Antibody variants against ribosomal RNA large subunit methyltransferase H

The target was the bacterial enzyme ribosomal RNA large subunit methyltransferase H. The site comprised a helical face and the loops and strands beside it.

Target sequence: MKIHIVVVGKPKLAYAKQGFAEYLSRLQRLHTVRVTHIADKHAYNSGEILAVTHGSVRIVLEIEGKQYDSEALAKFLKHREIDSKEISILIGGPEGLPADVRNQANYLWSLGKHTLPHDLAMVVTLEALYRTSTINAGLPYHK

Starting antibody Fv: VH: QITLKESGPTLVKPTQTLTLTCTFSGFSEDASDIELSWIRQPPGKALEWLASILDEWFENYNPSLKSRLTVTKDTSKNQVVLTMTNMDPVDTATYYCARDVKLLFVYWGQGTLVTVSS VL: DIQMTQSPSSLSTSVGDRVTITCRASQDIEKYLAWYQQKPGKAPKLLIYDASNLESGVASRFSGSGSGTDFTFTISSLQPEDVATYFCQQDVQYPFTFGQGTKLEIK

Predicted starting complex, target first:
């Protein structure tokens, strides 16, 4: 399936650079994955964020969103693959995404009630997507 | 064999909350794999997509109405429930439950006309 | 939102005539266009998906064509049972949007 990772900024800490690259590489073996990094100074430019995600199903990371379990997210992604639509995963900066972007979200995804550092949130998001993808692919990763 | 049936009030007053239930049956797939949408049609006007829901986790709303809509699904009862707050006479419409397959609406309920007036 | 504009808004013609209805999208929707038939008091019925593919059980006199922003729906030879309102729908992105409809009548 087609996945677009849209993230404000880039991983800055060594562990997060390695983790992001590792799980991105794993995802790219299973899907057509592209990444757009929004510069920090453009983090509140809702027009730009909406333009780069035009025509896609928008999943916005939001602490008040739903805490998807891996099987639920896997089932959802399987349905969206049948639709032949691009899924955009939007990861905001420390201050989150603009309200306009959140209003245009099709789905709100919470990684938990606990606030995560931005670098860690990027890695966790990609690992969750990879784990979900392995369920649909029948790979021995998720238990 | 396959059925979708809308149920709920046919008359509500302005500012009241509308609650509609769609009961589905006859599909061979598991209930958690039956993605359903609410679509309304004002008299003599175009259809308007309101919301879709796959399961208890994944609901999606028309952005223009998002603040007024809630959709929930109970897979054990084969039911999807639409709640729409602060009803207004412009919301008078036939409300349909439809199955979403590949973003196409092949199976439709008969619809229920909801009139909003004093 | 993608706006869908149909033309004409109504059409009156004779049994056996060729009927043509157009649908224009406000932006490129590739081939992701569906056509529905709706008879009075009934739910819509899907006729055509992906601009040109007939849904199962739909009569071969119905056809569709187009891509991008301009689409055409055709009835090759109008039958009495084809009196209805016809709608286009884009299925490229949320919110899904529908044309205003074309009311088809027989003279």
């Amino acid at each position: 399936m087609k996945i677009h990772i849209v993230v404000v900024g880039k991983p800055k800490l060594a562990y997060a650079k390695q983790g992001f690259a590792e799980y991105l590489s794993r995802l790219q073996r299973l899907h057509t994955v592209r990444v757009t990094h929004i510069a920090d100074k453009h983090a509140y430019n809702s027009g730009e964020i909406l333009a780069v995600t035009h025509g896609s199903v928008r999943i916005v990371l939001e602490i008040e969103g739903k805490q998807y379990d891996s099987e639920a997210l896997a089932k959802f992604l399987k349905h969206r693959e049948i639709d032949s639509k691009e899924i955009s995963i939007l990861i905001g900066g420390p201050e989150g995404l603009p309200a306009d972007v959140r209003n245009q979200a099709n789905y709100l995804w919470s990684l938990g009630k606990h606030t995560l550092p931005h670098d860690l949130a990027m890695v966790v998001t990609l690992e969750a997507l990879y784990r979900t993808s392995t369920i649909n692919a029948g790979l021995p990763y998720h238990k | 064999q396959i059925t979708l049936k809308e149920s709920g009030p046919t008359l509500v007053k302005p500012t009241q909350t509308l609650t509609l239930t769609c009961t589905f049956s006859g599909f061979s797939e598991d209930a958690s794999d039956i993605e359903l949408s609410w679509i309304r049609q004002p008299p003599g006007k175009a259809l308007e997509w309101l919301a879709s829901i796959l399961d208890e986790w994944f609901e999606n709303y028309n952005p223009s109405l998002k603040s007024r809509l809630t959709v929930t699904k109970d897979t054990s009862k084969n039911q999807v429930v639409l709640t729409m707050t602060n009803m207004d006479p412009v919301d008078t419409a036939t409300y349909y439950c439809a199955r979403d397959v590949k973003l196409l609406f092949v199976y439709w309920g008969q619809g229920t006309l909801v009139t909003v007036s004093s | 939102d993608i706006q869908m504009t149909q033309s004409p808004s109504s059409l009156s013609t004779s049994v056996g005539d060729r009927v043509t209805i157009t649908c224009r999208a406000s932006q490129d929707i590739e081939k992701y266009l569906a056509w529905y038939q709706q008879k009075p008091g009934k739910a819509p019925k899907l006729l055509i998906y992906d601009a040109s593919n007939l849904e199962s059980g739909v009569a071969s006199r119905f056809s569709g064509s187009g891509s991008g922003t301009d689409f055409t729906f055709t009835i090759s030879s109008l039958q009495p049972e084809d009196v209805a309102t016809y709608f286009c729908q884009q299925d490229v992105q949320y919110p899904f949007t529908f044309g205003q409809g074309t009311k088809l009548e027989i003279k």

All structures and outcomes here were computed, and none was measured. Antibody residues carry the prefix H: (heavy chain) or L: (light chain) and are numbered sequentially along each chain; target residues have no prefix. The site offered a largely nonpolar patch (Tyr68, Ala72, Leu73, Phe76 and Tyr107) along with the charged residues Lys66, Lys75, Arg80, Asp83 and Lys85. Each variant was made from, and compared with, the best design so far, called the parent.

(1) The swap L:Q93S, in CDR-L3, worsened predicted binding. Both glutamine and the shorter serine rested against Gly55, so the contacts did not explain the loss. The starting design remained the parent.

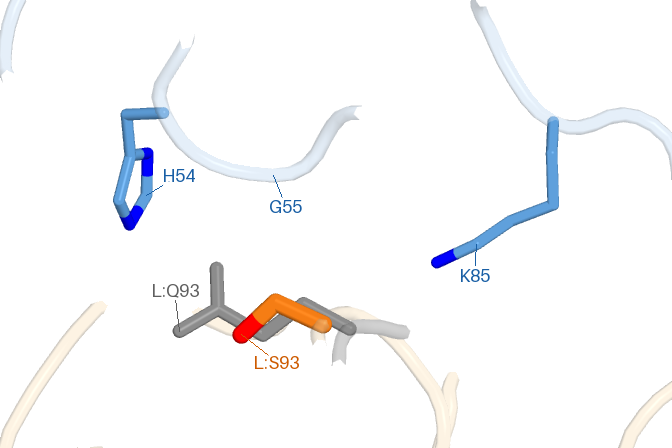
L:Q93S is shown with His54, Gly55 and Lys85, the old side chain in gray, the new one in orange and the target's residues in blue. These views use one predicted model apiece and draw its polar contacts as dashes; the text goes by what most predictions agree on, which may be fewer bonds.

(2) The H:N60T + L:Y32K variant was expected to bind more tightly than the parent. In CDR-H2, H:Thr60 packed against Asn106 and Tyr107 as the asparagine had, but now hydrogen-bonded to the backbone of Asn106. In CDR-L1, L:Tyr32 had only grazed Lys85, and the lysine made no lasting contact. H:Trp57 gained a backbone hydrogen bond to Lys66 and left Gln67, while H:Lys66 lost its bond to the Arg102 backbone. This comparison did not separate the swaps, and both were carried forward.

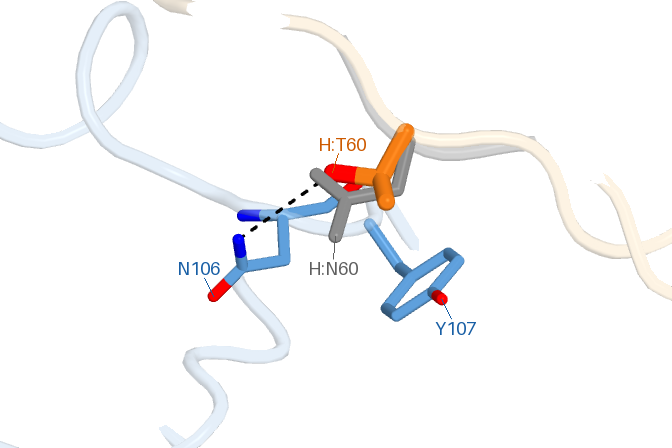
H:N60T is shown beside target residues Asn106 and Tyr107.

(3) For L:V92D, in CDR-L3, the computed effect on binding was favorable. The backbone hydrogen bond to Lys85 persisted, and H:Lys66 regained its bond to the Arg102 backbone. A negative charge may have suited the neighborhood of Lys85 better than valine did, although no salt bridge appeared. The swap was kept.

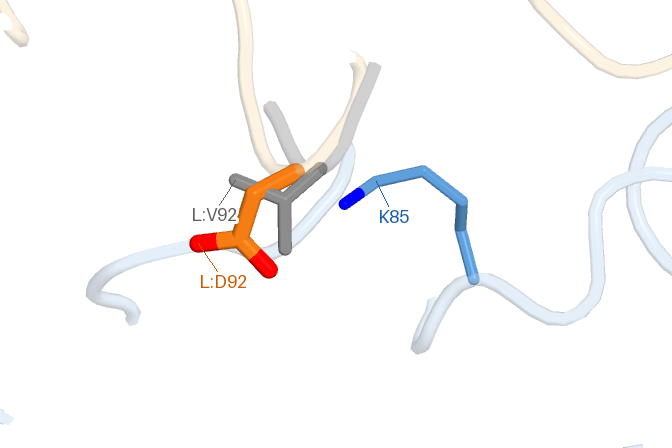
L:V92D is drawn with the target's Lys85.

(4) With H:W57E + H:T60N, both in CDR-H2, predicted binding worsened. H:Glu57 still touched Tyr68 but lacked the tryptophan's contact with Ala72 and its backbone bond to Lys66. H:Asn60 bonded to Asn106, though no longer to its backbone. Hydrogen bonds from H:Asp33 to His79, H:Glu56 to Lys66 and L:Gln27 to His54 also disappeared. Either swap could have contributed, and neither was kept.

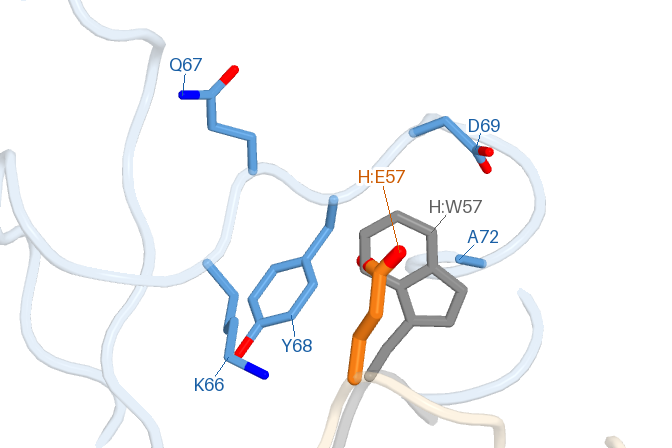
H:W57E is shown with target residues Lys66, Gln67, Tyr68, Asp69 and Ala72.

(5) H:T60N alone was expected to weaken binding. The parent's threonine bonded to both the side chain and the backbone of Asn106; asparagine kept the packing but missed the backbone. The bonds from H:Trp57 to Lys66 and L:Gln93 to His54 were also lost. This reversion isolated a preference for threonine, whose branched side chain may have held its hydroxyl in a better position. H:Thr60 stayed.

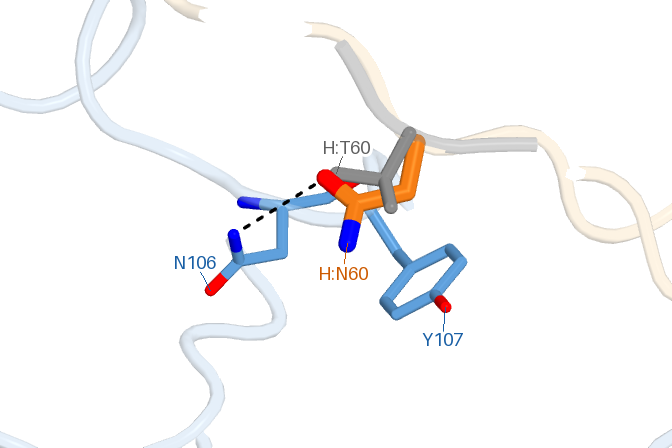
H:T60N is drawn with the target's Asn106 and Tyr107.

(6) The modelled effect of L:Q27H, in CDR-L1, was roughly neutral for binding. Glutamine had hydrogen-bonded to His54, whereas histidine found no stable partner, suggesting that this bond contributed little. The parent was retained.

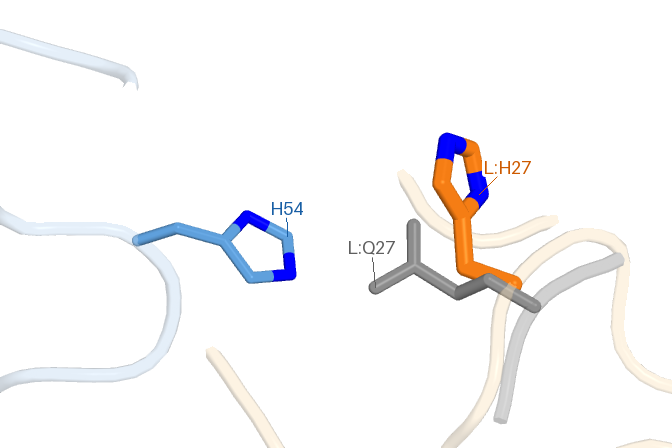
L:Q27H is shown with the target's His54.

(7) The CDR-H2 pair H:W57E + H:F58E made predicted binding far worse. H:Trp57 had covered Tyr68 and Ala72, and H:Phe58 had lain against those residues as well as Leu73, Phe76 and Tyr107. The variant could not be placed reliably on the target. Replacing aromatic rings with carboxylates, which are costly to remove from water, probably left the nonpolar patch without a suitable partner. Both swaps were discarded.

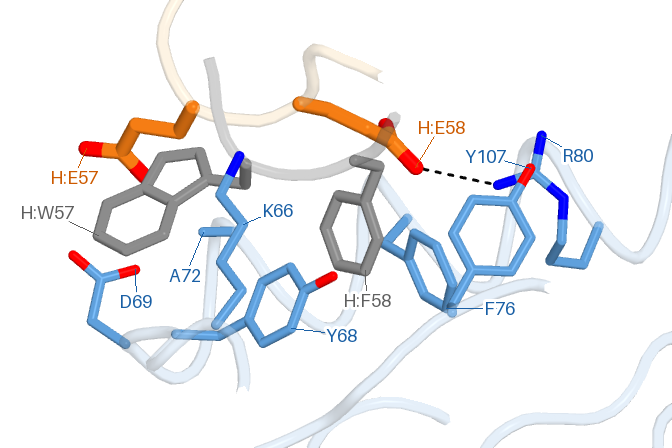
H:W57E + H:F58E is shown with target residues including Tyr68, Ala72, Phe76 and Tyr107.

(8) The H:E35M + H:E59D variant was expected to bind far more weakly. In the parent, H:Glu35 of CDR-H1 formed a salt bridge with Arg80, despite lying near the like-charged Asp83, and H:Glu59 of CDR-H2 paired with Lys66. Methionine removed the charge at the former position, and aspartate shortened the reach at the latter. Disrupted pairing was a plausible cause, but the variant's placement was too uncertain to show it. The parent stood.

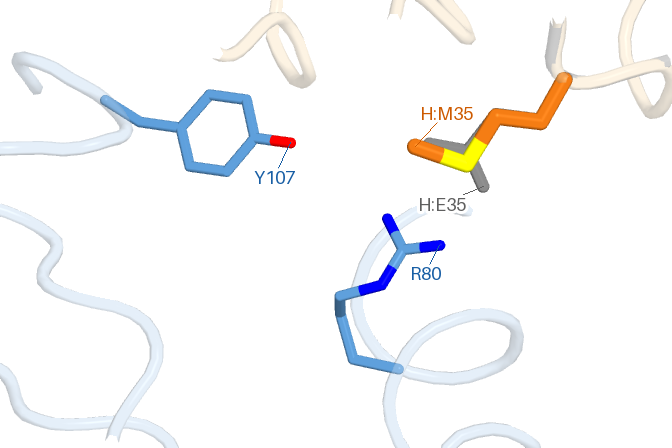
H:E35M is drawn with the target's Arg80 and Tyr107, the variant superimposed on the parent's pose.

(9) For H:E56D + H:K102I, the computed effect on binding was strongly unfavorable. H:Asp56 in CDR-H2 preserved the backbone bond to Lys66, and H:Ile102 in CDR-H3 met Ile82 as the lysine had. Elsewhere, L:Asp91 gained a backbone bond to Lys85, and H:Asp33 lost its bond to His79. These modest changes did not account for so large a decline. Neither swap was kept.

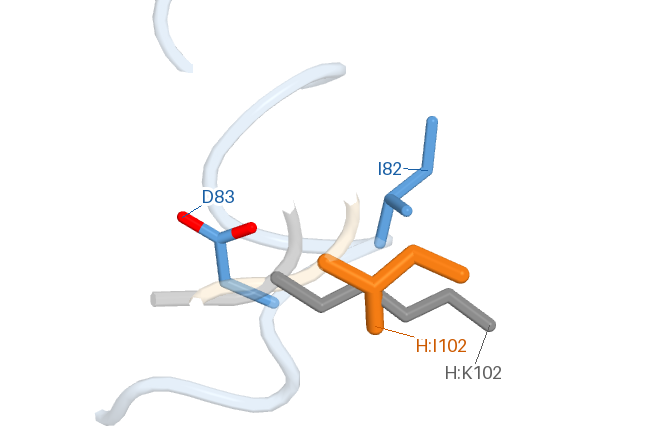
H:K102I is shown beside target residues Ile82 and Asp83.

(10) With H:D55K + H:F58Y, in CDR-H2, predicted binding fell sharply. No dependable model of the complex emerged. H:Asp55 had lain just within reach of Lys75, so a lysine there may have been repelled. Tyrosine added a hydroxyl to the ring that had occupied the nonpolar patch, where it may have lacked room or a partner. The parent was unchanged.

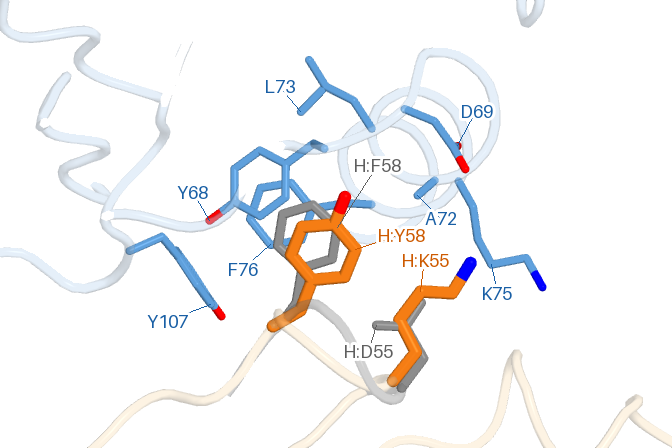
H:D55K + H:F58Y is overlaid on the parent's pose, with target residues including Tyr68, Leu73, Lys75, Phe76 and Tyr107.

(11) The H:W57M + L:Q93S variant was expected to bind more weakly. Methionine reached Tyr68 but lost Ala72 and the backbone bond to Lys66, as glutamate had, suggesting that the broad indole ring mattered beyond hydrophobicity alone. L:Ser93 gave up the glutamine's hydrogen bond to His54 and only skimmed the target. Bonds from H:Glu56, H:Thr60 and H:Lys66 were also lost. The variant was set aside.

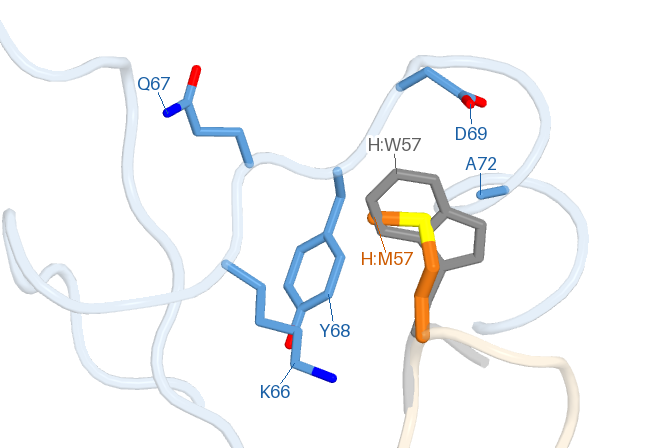
H:W57M is drawn with the target's Lys66, Gln67, Tyr68, Asp69 and Ala72.

(12) The modelled effect of H:W57L + L:Y94A on binding was highly unfavorable. Leucine likewise retained only Tyr68 among the tryptophan's partners. In CDR-L3, L:Tyr94 had brushed Val57 and Asn106, and alanine brushed only the latter. The bonds from H:Thr60 to the Asn106 side chain and from L:Gln93 to His54 disappeared. The smaller side chains may have loosened both loops, and neither was adopted.

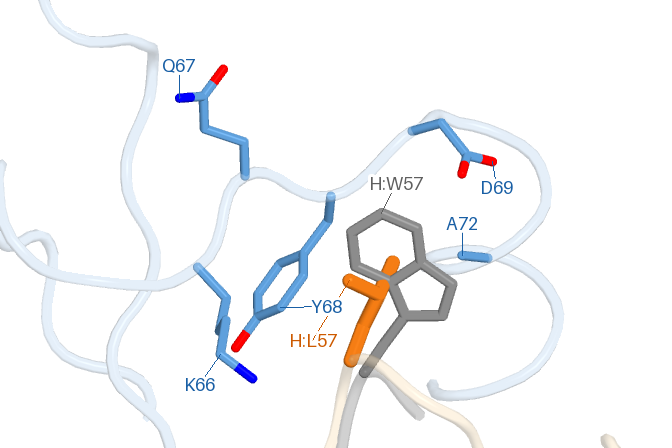
H:W57L is shown with target residues Lys66, Gln67, Tyr68, Asp69 and Ala72.

(13) The pair H:S32W + H:F58Y greatly worsened predicted binding. H:Ser32 in CDR-H1 had hydrogen-bonded to Lys75, and tryptophan replaced its hydroxyl with a bulky ring. As in the earlier variant containing H:Tyr58, the antibody had no reliable position on the target. This cast suspicion on the tyrosine, although it was never tested alone. The parent was kept.

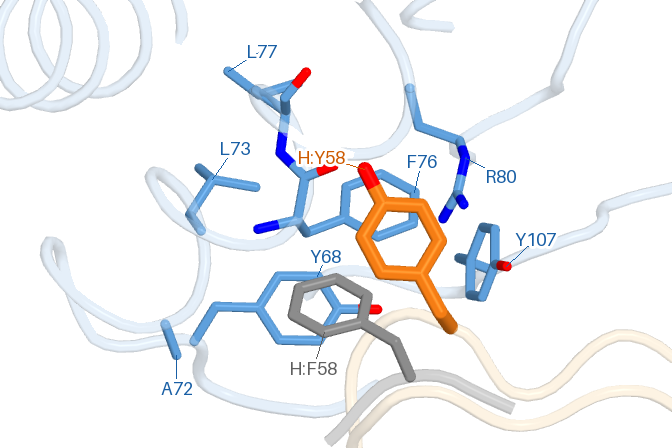
H:F58Y is drawn with target residues including Tyr68, Ala72, Leu73, Phe76 and Tyr107, the variant superimposed on the parent's pose.

(14) The H:L103M + L:D92Y variant was expected to bind more tightly. L:Tyr92 preserved the backbone bond to Lys85 and added packing against His54 and Gly55. In CDR-H3, H:Met103 kept the leucine's contact with Lys85 but not with Asp83. L:Gln27 now packed against His54, L:Gln93 bonded to the Gly55 backbone, and H:Trp57 reached Asp69. Fuller coverage of the His54 loop may have outweighed the lost bonds from H:Thr60 to the Asn106 side chain and from H:Lys66 to Arg102. The swaps were not separated, and both entered the parent.

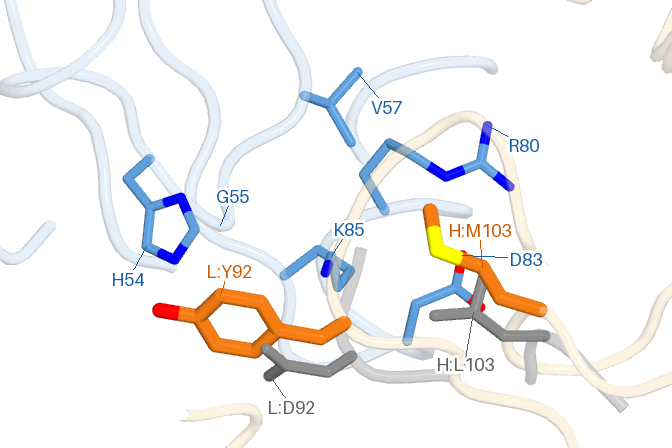
H:L103M + L:D92Y is shown with target residues including His54, Gly55, Asp83 and Lys85.

(15) For H:D55G + L:D91T, the computed effect on binding was strongly unfavorable. H:Gly55 lost the aspartate's marginal contact with Lys75, while L:Thr91 in CDR-L3 stayed at the fringe of Lys85. H:Asp33 now bonded to His79 through its backbone instead. The contacts explained little, but each swap removed a negative charge near a target lysine, and glycine may have made CDR-H2 more flexible. Neither was kept.

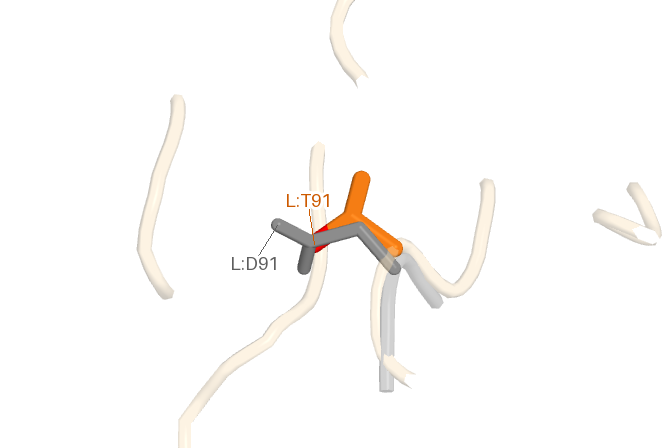
L:D91T is shown in close-up, with no target residue near enough to be drawn.

The best design was variant 14, which was predicted to bind far better than the starting antibody and had a confidently modelled interface. Relative to the start, it carried H:N60T + H:L103M + L:Y32K + L:V92Y.

Final sequence: VH: QITLKESGPTLVKPTQTLTLTCTFSGFSEDASDIELSWIRQPPGKALEWLASILDEWFETYNPSLKSRLTVTKDTSKNQVVLTMTNMDPVDTATYYCARDVKMLFVYWGQGTLVTVSS VL: DIQMTQSPSSLSTSVGDRVTITCRASQDIEKKLAWYQQKPGKAPKLLIYDASNLESGVASRFSGSGSGTDFTFTISSLQPEDVATYFCQQDYQYPFTFGQGTKLEIK

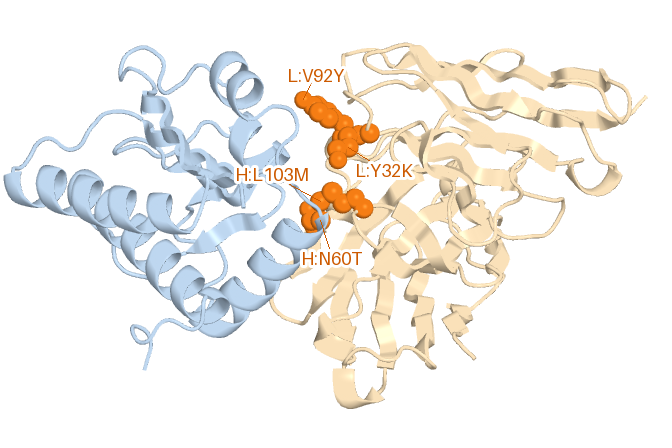
The whole final complex is shown with the target in pale blue, the antibody in pale orange and the side chains that differ from the start as orange spheres.

The predictions favored an aromatic core in CDR-H2, with H:Trp57 over Tyr68 and Ala72 and H:Phe58 across the nonpolar patch, supported by H:Thr60 at the Asn106 backbone. Around it, the best design retained acidic partners for the target's basic residues (H:Asp33 for Lys75, H:Glu35 for Arg80 and H:Glu59 for Lys66) and the small, polar H:Ser32. In CDR-L3, glutamine was preferred to serine at position 93. Position 92 bonded to Lys85 through its backbone with every side chain tried; aspartate surpassed valine, and tyrosine did better still when accompanied by H:Met103. The predictions argued against shrinking the aromatic core or making it more polar, and against removing acidic residues near the target's lysines and arginine, even lightly engaged ones such as H:Asp55 and L:Asp91. These cautions rested on paired swaps, so the cost of each individual change remained uncertain.